# Substitutions in a nanobody modeled against PTS sugar transporter subunit IIB

Target, PTS sugar transporter subunit IIB (Terrabacteria group): MPVKTIMLVCNAGMSTSMLVNKMNQVVEKENKEYTIFAVSSSRVQEEIASKNIDLILLGPQIRYMEDSIKSQVGDVPVHVIDMLDYGTMNAAHVLQTVEDYIMKDDTNE

Starting nanobody, numbered sequentially along the chain: EVQLVESGGGLVQAGGSLRLSCVASGIDSSKSMMAWYRQPPGNERDWVATIFEDITPYADSVKGRFTVSRDNAKNTLYLQMNSLEPEDTATYYCWDFDNQIWGQGTLVTVSS

Predicted starting complex, target first:
């Protein structure tokens, strides 16, 4: 049962830390097997080179960087977090979207 | 430069009402996603309500009691708090998603 590693990419800030903390609380409460952490956009290449990242989530405020991030990370899927989910700290829905995306990626090309 | 300033907090009896204001300066917040958060004493900051276009979601604990709105002409976000309970005691913060800024907060104390 492989642990999936989810990397959030966003500008540094308290709001991103709050979302990651809430997502980790859901992961623990529901006994899910995810490792979730956040980095700034400047550290993406370093993290990709040193870790097996299964999915990259972009904070919606850096949506404009989506193509640039995709070019840096090769085949790692990149998904922009829904603005309303981010704005309401809806960690459970963000995780559901992650699970739907990972299942889609695992069964699709 | 760019800042959010909350006001309207104070001491109120349980069952009472307060209206908080958040004035944005240095930015046009009229199309921004904006939100209210609160930090109870000794606890982490929790989401309360958001306004984005026509969408105004609320935390379950405040639904039916709190109403978020904004006055674009005054660049001001409001939180109308009715039927206040002691559990609503917190410092209330305004947040502007588009600019990634927080206000300094306004303290609400609800006595039983």
């Amino acid at each position: 049962m492989p642990v999936k590693t989810i990397m959030l990419v966003c500008n540094a800030g308290m709001s991103t830390s709050m979302l990651v903390n809430k997502m980790n609380q859901v992961v623990e409460k529901e006994n899910k097997e995810y490792t979730i952490f956040a980095v700034s956009s400047s550290r993406v290449q370093e993290e990709i080179a040193s870790k097996n990242i299964d999915l990259i989530l972009l904070g919606p405020q850096i949506r404009y960087m989506e193509d640039s991030i995709k070019s840096q990370v090769g085949d790692v899927p990149v998904h922009v977090i829904d603005m309303l989910d981010y704005g309401t700290m809806n960690a459970a829905h963000v995780l559901q979207t992650v699970e739907d995306y990972i299942m889609k990626d695992d069964t699709n090309e | 430069e760019v800042q959010l300033v909350e006001s309207g907090g104070g001491l109120v009896q349980a069952g009472g009402s307060l209206r908080l204001s958040c004035v944005a300066s240095g930015i046009d917040s009229s199309k921004s996603m904006m939100a209210w958060y609160r930090q109870p004493p000794g606890n982490e900051r929790d989401w309360v309500a958001t306004i984005f276009e026509d969408i105004t979601p609320y935390a379950d604990s405040v639904k039916g009691r709190f109403t978020v709105s904004r006055d674009n002409a005054k660049n001001t976000l409001y939180l109308q708090m009715n039927s206040l309970e002691p559990e609503d005691t917190a410092t209330y913060y305004c947040w502007d998603f588009d600019n990634q800024i927080w206000g300094q907060g306004t303290l609400v104390t609800v006595s039983s």

The site comprised helical target residues around Met14, Ser15 and Met18, another helical stretch from Met83 to Thr88, and loop residues Pro60, Gln61 and Met89. The nanobody met it with all three CDRs and with framework Tyr37, Trp47 and Trp102.

All complexes were modeled, and all binding outcomes were predicted from them rather than measured. Each mutant was built on and compared with the parent, the best design up to that point.

## 1. Phe52His and Phe97Leu

Swapped into the parent, Phe52His and Phe97Leu impaired predicted binding. Binder Phe52 (CDR2) had rested on target Met83, and Phe97 (CDR3) on target Pro60, Gln61, Met83 and Tyr86. The mutant had no reliable pose, and neither substitution could be blamed individually.

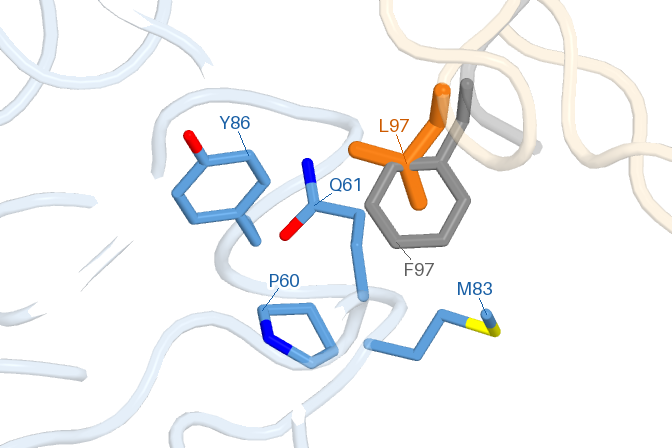
Phe97Leu beside target Pro60, Gln61, Met83 and Tyr86, with the old side chain gray, the new one orange and target residues blue. Dashes in these pictures mark polar contacts in a single prediction; some don't hold up in repeat predictions, and the text doesn't count them.

## 2. Ala35Gln

When Ala35Gln was introduced into CDR1, predicted binding weakened. The alanine had only grazed target Gly87. The mutant could not be placed with confidence, perhaps because a long polar side chain had no room there.

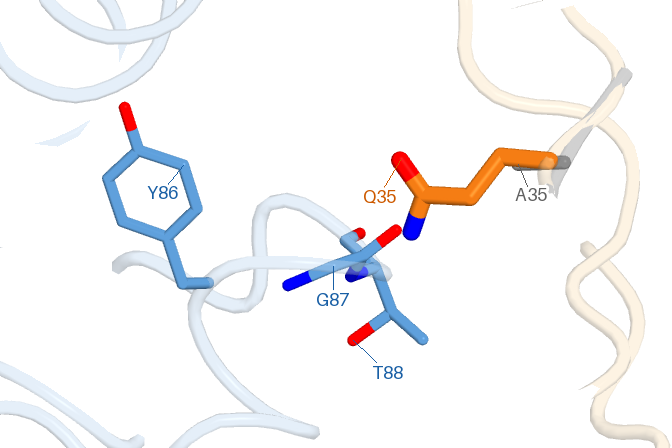
Ala35Gln laid onto the parent's pose, near target Tyr86, Gly87 and Thr88.

## 3. Met33Ser

The binder bearing Met33Ser underperformed the parent in prediction. This CDR1 methionine had covered target Met83, Leu84 and Gly87. The mutant's pose was uncertain, but serine was probably too short and polar for that hydrophobic patch.

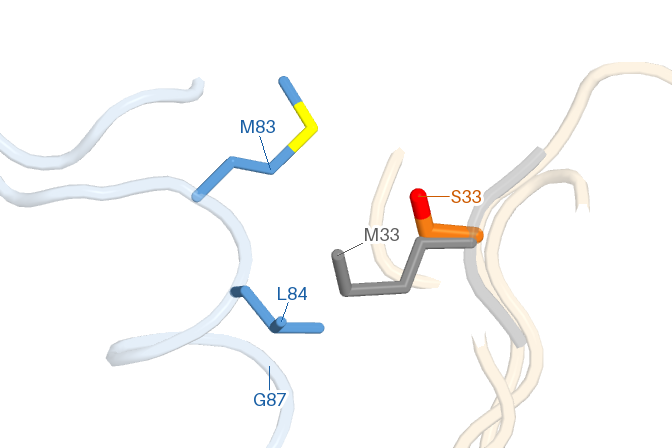
Met33Ser laid onto the parent's pose, near target Met83, Leu84 and Gly87.

## 4. Thr50Ser

For Thr50Ser, computed binding was weaker than the parent's. This CDR2 threonine had hydrogen-bonded to the backbone of target Gly87, and no dependable pose emerged with serine. Since serine kept a hydroxyl, the missing methyl group may have mattered for filling space.

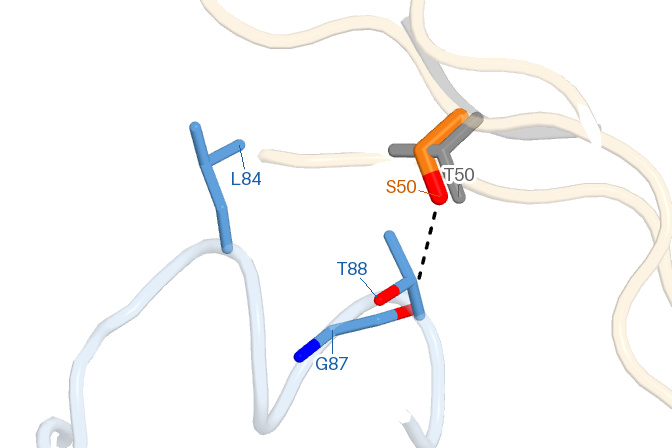
Thr50Ser near target Leu84, Gly87 and Thr88.

## 5. Phe52Tyr

Phe52Tyr gave a predicted gain over the parent. Tyrosine lay against target Met83 as phenylalanine had, keeping a favorable type of aromatic–methionine pairing, and framework Arg45 newly touched target Met18. The contacts showed no role for the added hydroxyl. This mutant became the parent.

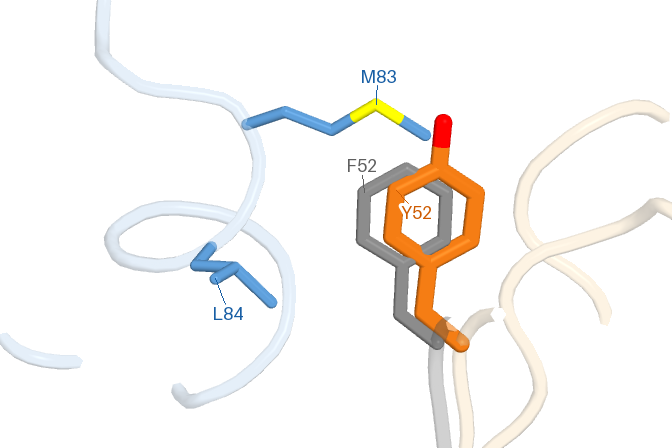
Phe52Tyr beside target Met83 and Leu84.

## 6. Tyr52Trp and Phe97Leu

Placed together in the parent, Tyr52Trp and Phe97Leu impaired modeled binding. Tryptophan kept target Met83 and reached Leu84, which binder Met33 also contacted anew. Leucine retained target Gln61, Met83 and Tyr86 but lost Pro60. This pair alone could not show which substitution was costly.

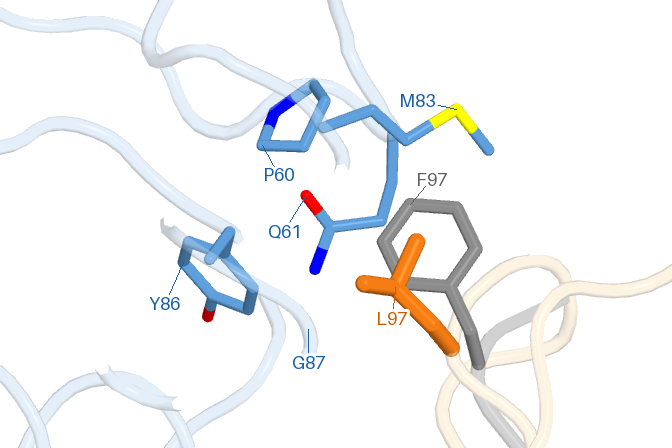
Phe97Leu among target Pro60, Gln61, Met83, Tyr86 and Gly87.

## 7. Phe97Leu

When Phe97Leu was introduced alone, predicted binding weakened. Leucine touched target Gln61 and Tyr86 but no longer Pro60 or Met83, and binder Gln100 lost its hydrogen bond to target Gln61. New contacts from binder Met33 to target Leu84 and binder Trp95 to target Met89 did not compensate. The flat ring apparently spanned this surface better.

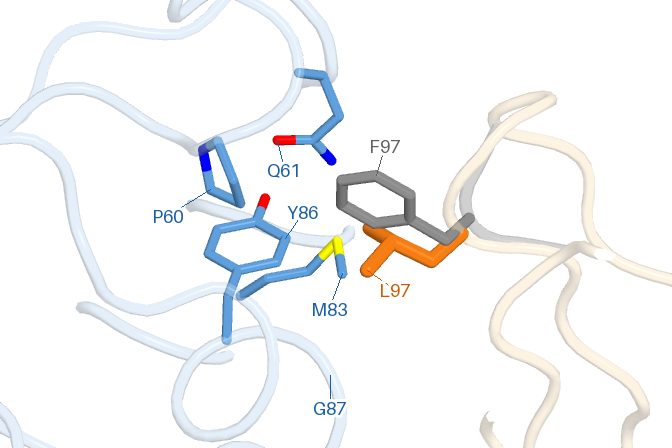
Phe97Leu with target Pro60, Gln61, Met83, Tyr86 and Gly87.

## 8. Tyr52Trp and Asp98Glu

The binder bearing Tyr52Trp and Asp98Glu was predicted to outperform the parent. Tryptophan replaced tyrosine against target Met83, while CDR3 position 98 made no persistent target contact with either acid. A broader ring might have covered the methionine better, but the contacts did not explain the gain or assign credit. Both substitutions were carried forward.

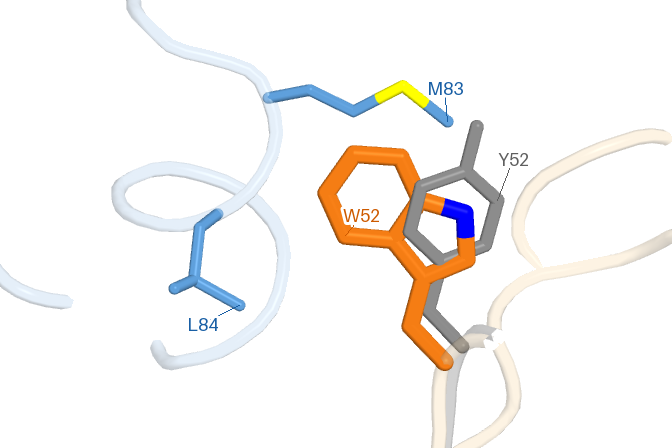
Tyr52Trp beside target Met83 and Leu84.

## 9. Pro57Phe and Trp95Phe

With Pro57Phe and Trp95Phe, computed binding was far weaker than the parent's. Binder Pro57 (CDR2) had sat against target Thr88, and Trp95 (CDR3) had bridged target Ser15, Tyr86 and Gly87. No trustworthy pose was found. Replacing the rigid proline, shrinking the central ring, or both could have been responsible.

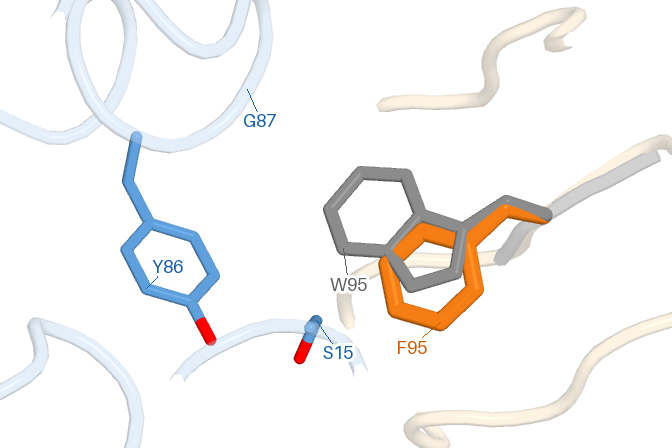
Trp95Phe laid onto the parent's pose, near target Ser15, Tyr86 and Gly87.

## 10. Thr50Arg and Ile55Phe

Thr50Arg with Ile55Phe produced a large predicted loss. In the parent's CDR2, Thr50 had hydrogen-bonded to the target Gly87 backbone and Ile55 had contacted target Leu84. The mutant's placement was unreliable. Both replacements were bulkier and one was charged, so crowding or a buried charge was plausible.

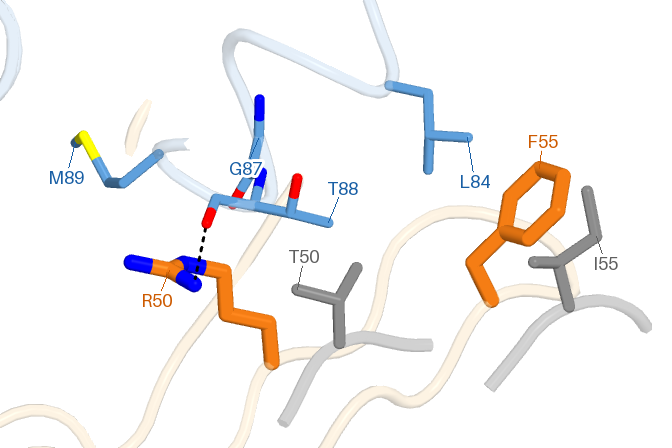
Thr50Arg and Ile55Phe near target Leu84, Gly87, Thr88 and Met89.

## 11. Gln100Asp

Swapped into CDR3, Gln100Asp boosted predicted binding. Glutamine had touched target Ala12 and Gln61 and hydrogen-bonded to Ser15. Aspartate kept the Ala12 contact and Ser15 bond, and added hydrogen bonds to the backbone of target Gly13, Met14 and Ser15. These residues began a helix, where exposed amides and a partial positive charge would suit a carboxylate.

Binder Arg45 also reached target Met14, and the binder's Phe97 backbone bonded to target Gln61. This mutant became the parent.

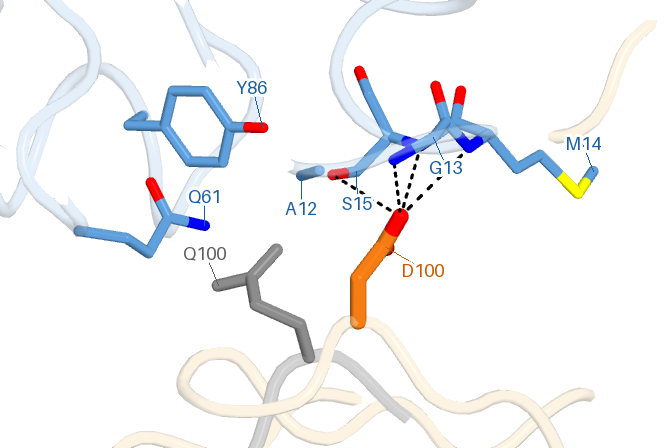
Gln100Asp with target Ala12, Gly13, Met14, Ser15, Gln61 and Tyr86.

## 12. Thr50Leu and Pro57Thr

When Thr50Leu and Pro57Thr were introduced, predicted binding was essentially unchanged. Leucine traded the hydrogen bond to target Gly87 for packing against Leu84, Gly87 and Thr88, while the new threonine only brushed Thr88. Binder Tyr37 now bonded to the Gly87 backbone and the binder's Arg45 backbone to target Lys22, but binder Ile55 left Leu84. Gains and losses seemingly balanced, and the parent was retained.

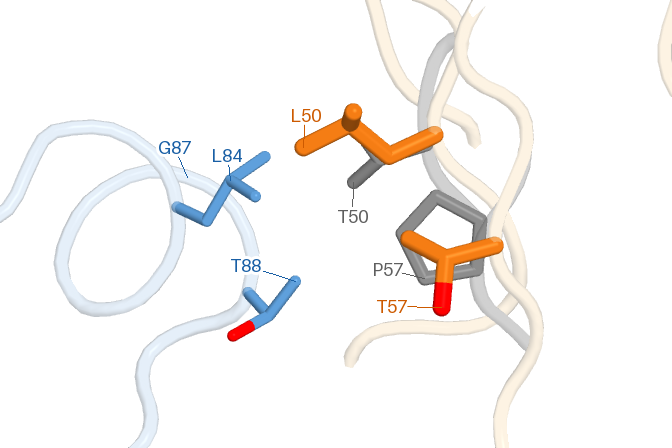
Thr50Leu and Pro57Thr beside target Leu84, Gly87 and Thr88.

## 13. Met33Leu

The binder bearing Met33Leu was predicted to perform like the parent. Leucine kept target Met83 and Gly87, though not Leu84. Set against the serine result, this suggested that hydrophobic bulk mattered more than methionine itself. Met33 stayed.

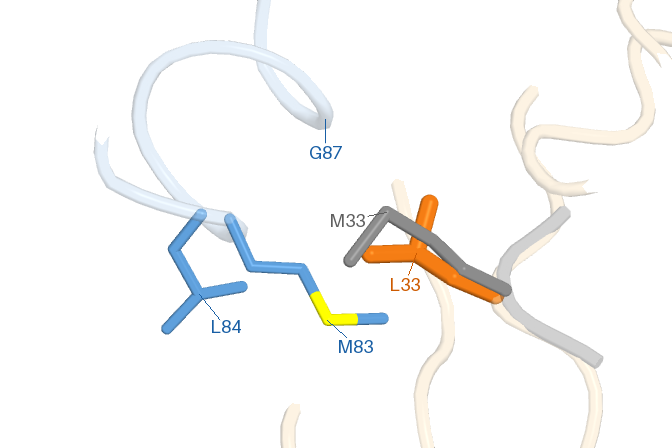
Met33Leu beside target Met83, Leu84 and Gly87.

## 14. Asp100Ser

For Asp100Ser, modeled binding was far weaker than the parent's. Serine still touched target Ala12 and hydrogen-bonded to Gln61, but all bonds to Gly13, Met14 and Ser15 disappeared. Binder Trp52 also lost a contact with target Leu84 that it had made in the parent. A small neutral hydroxyl apparently could not replace the carboxylate at the helix end.

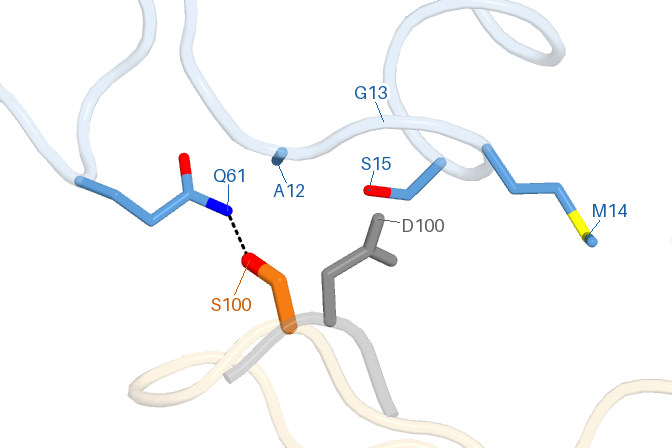
Asp100Ser with target Ala12, Gly13, Met14, Ser15 and Gln61.

## 15. Thr50Asn and Ile55Pro

Thr50Asn with Ile55Pro gave a predicted loss relative to the parent. Asparagine lacked threonine's hydrogen bond and only skimmed target Leu84, Gly87 and Thr88. Proline gave up isoleucine's contact with Leu84, and binder Trp52 and Pro57 left Leu84 and Thr88, respectively.

The bonds from binder Tyr37 and Arg45 seen in mutant 12 reappeared, but seemingly could not offset the looser CDR2 packing.

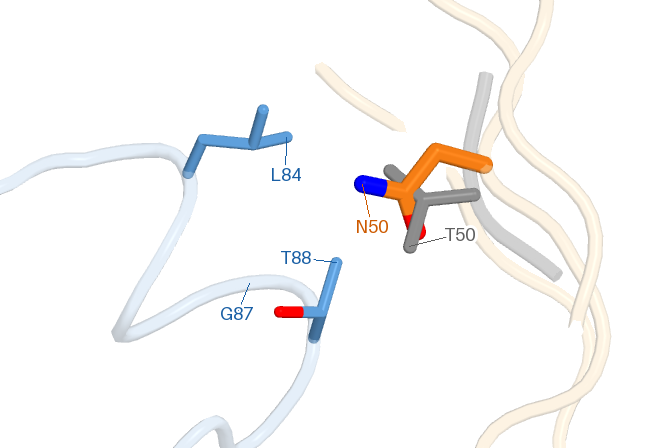
Thr50Asn near target Leu84, Gly87 and Thr88.

## 16. Phe97Leu

Swapped into the current parent, Phe97Leu impaired predicted binding. Leucine kept the backbone bond to target Gln61 and contact with Gln61, Met83 and Tyr86, but again missed Pro60. Binder Thr50, Trp52 and Pro57 lost their links to target Gly87, Leu84 and Thr88, respectively.

A salt bridge from binder Glu98 to target Arg63 did not make up the difference, nor did binder Tyr37 bonding to Gly87 or Trp95 touching target Met89.

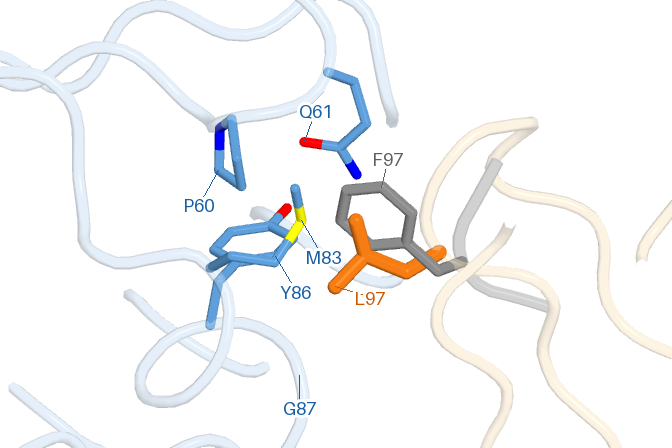
Phe97Leu amid target Pro60, Gln61, Met83, Tyr86 and Gly87.

## 17. Phe97Ile

When Phe97Ile was introduced, predicted binding fell sharply. Isoleucine kept the backbone bond to target Gln61, but exchanged all of phenylalanine's packing for contact with Gly87. Binder Met33 and Thr50 lost their links to Gly87, and Trp52 left target Met83.

Binder Tyr37, Trp95 and Glu98 gained contacts with target Gly87, Met89 and Met83, respectively. Even so, branching close to the backbone seemed a poorer fit than leucine's shape.

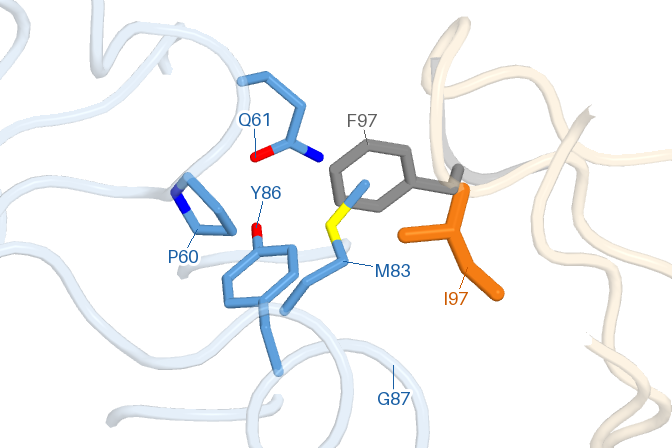
Phe97Ile amid target Pro60, Gln61, Met83, Tyr86 and Gly87.

## The resulting design and the target's preferences

The best design was mutant 11: EVQLVESGGGLVQAGGSLRLSCVASGIDSSKSMMAWYRQPPGNERDWVATIWEDITPYADSVKGRFTVSRDNAKNTLYLQMNSLEPEDTATYYCWDFENDIWGQGTLVTVSS

It differed from the start by Phe52Trp, Asp98Glu and Gln100Asp. Its predicted binding was far better, and its interface was modeled with confidence.

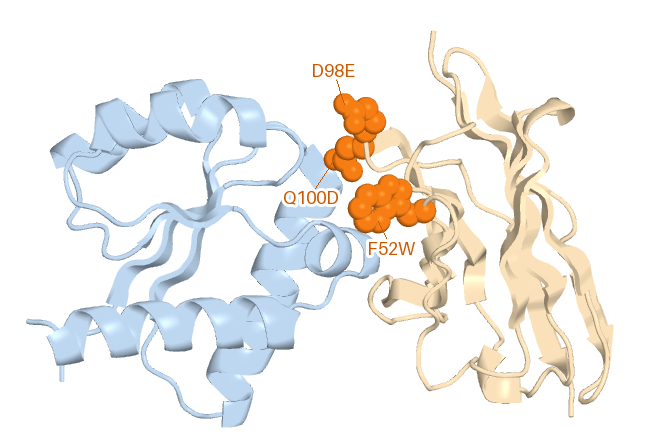
The whole final complex, with the target pale blue, the binder pale orange and side chains differing from the start as orange spheres.

The predictions favored aspartate at binder position 100, capping the helix at target Gly13 to Ser15, and phenylalanine at 97, spanning target Pro60, Gln61, Met83 and Tyr86. Against the target's Met83–Thr88 stretch, they favored methionine or leucine at binder position 33 and a large aromatic at 52. Threonine suited position 50, although leucine was tolerated alongside Pro57Thr.

Binder Ile55, Pro57 and Trp95 added packing but were never varied alone. Framework Tyr37, Arg45, Trp47 and Trp102 covered target Met14, Met18, Thr88 and Met89, while binder Glu44 hydrogen-bonded to target Gln25 and binder Asp46 formed a salt bridge with target Lys22. None of these framework positions was varied.

The predictions disfavored leucine or isoleucine at 97, glutamine at 35, and serine at 33, 50 or 100. They also disfavored the pairs Pro57Phe with Trp95Phe, Thr50Arg with Ile55Phe, and Thr50Asn with Ile55Pro. Overall, they favored close hydrophobic cover around target Met83 and a carboxylate at the start of the neighboring helix.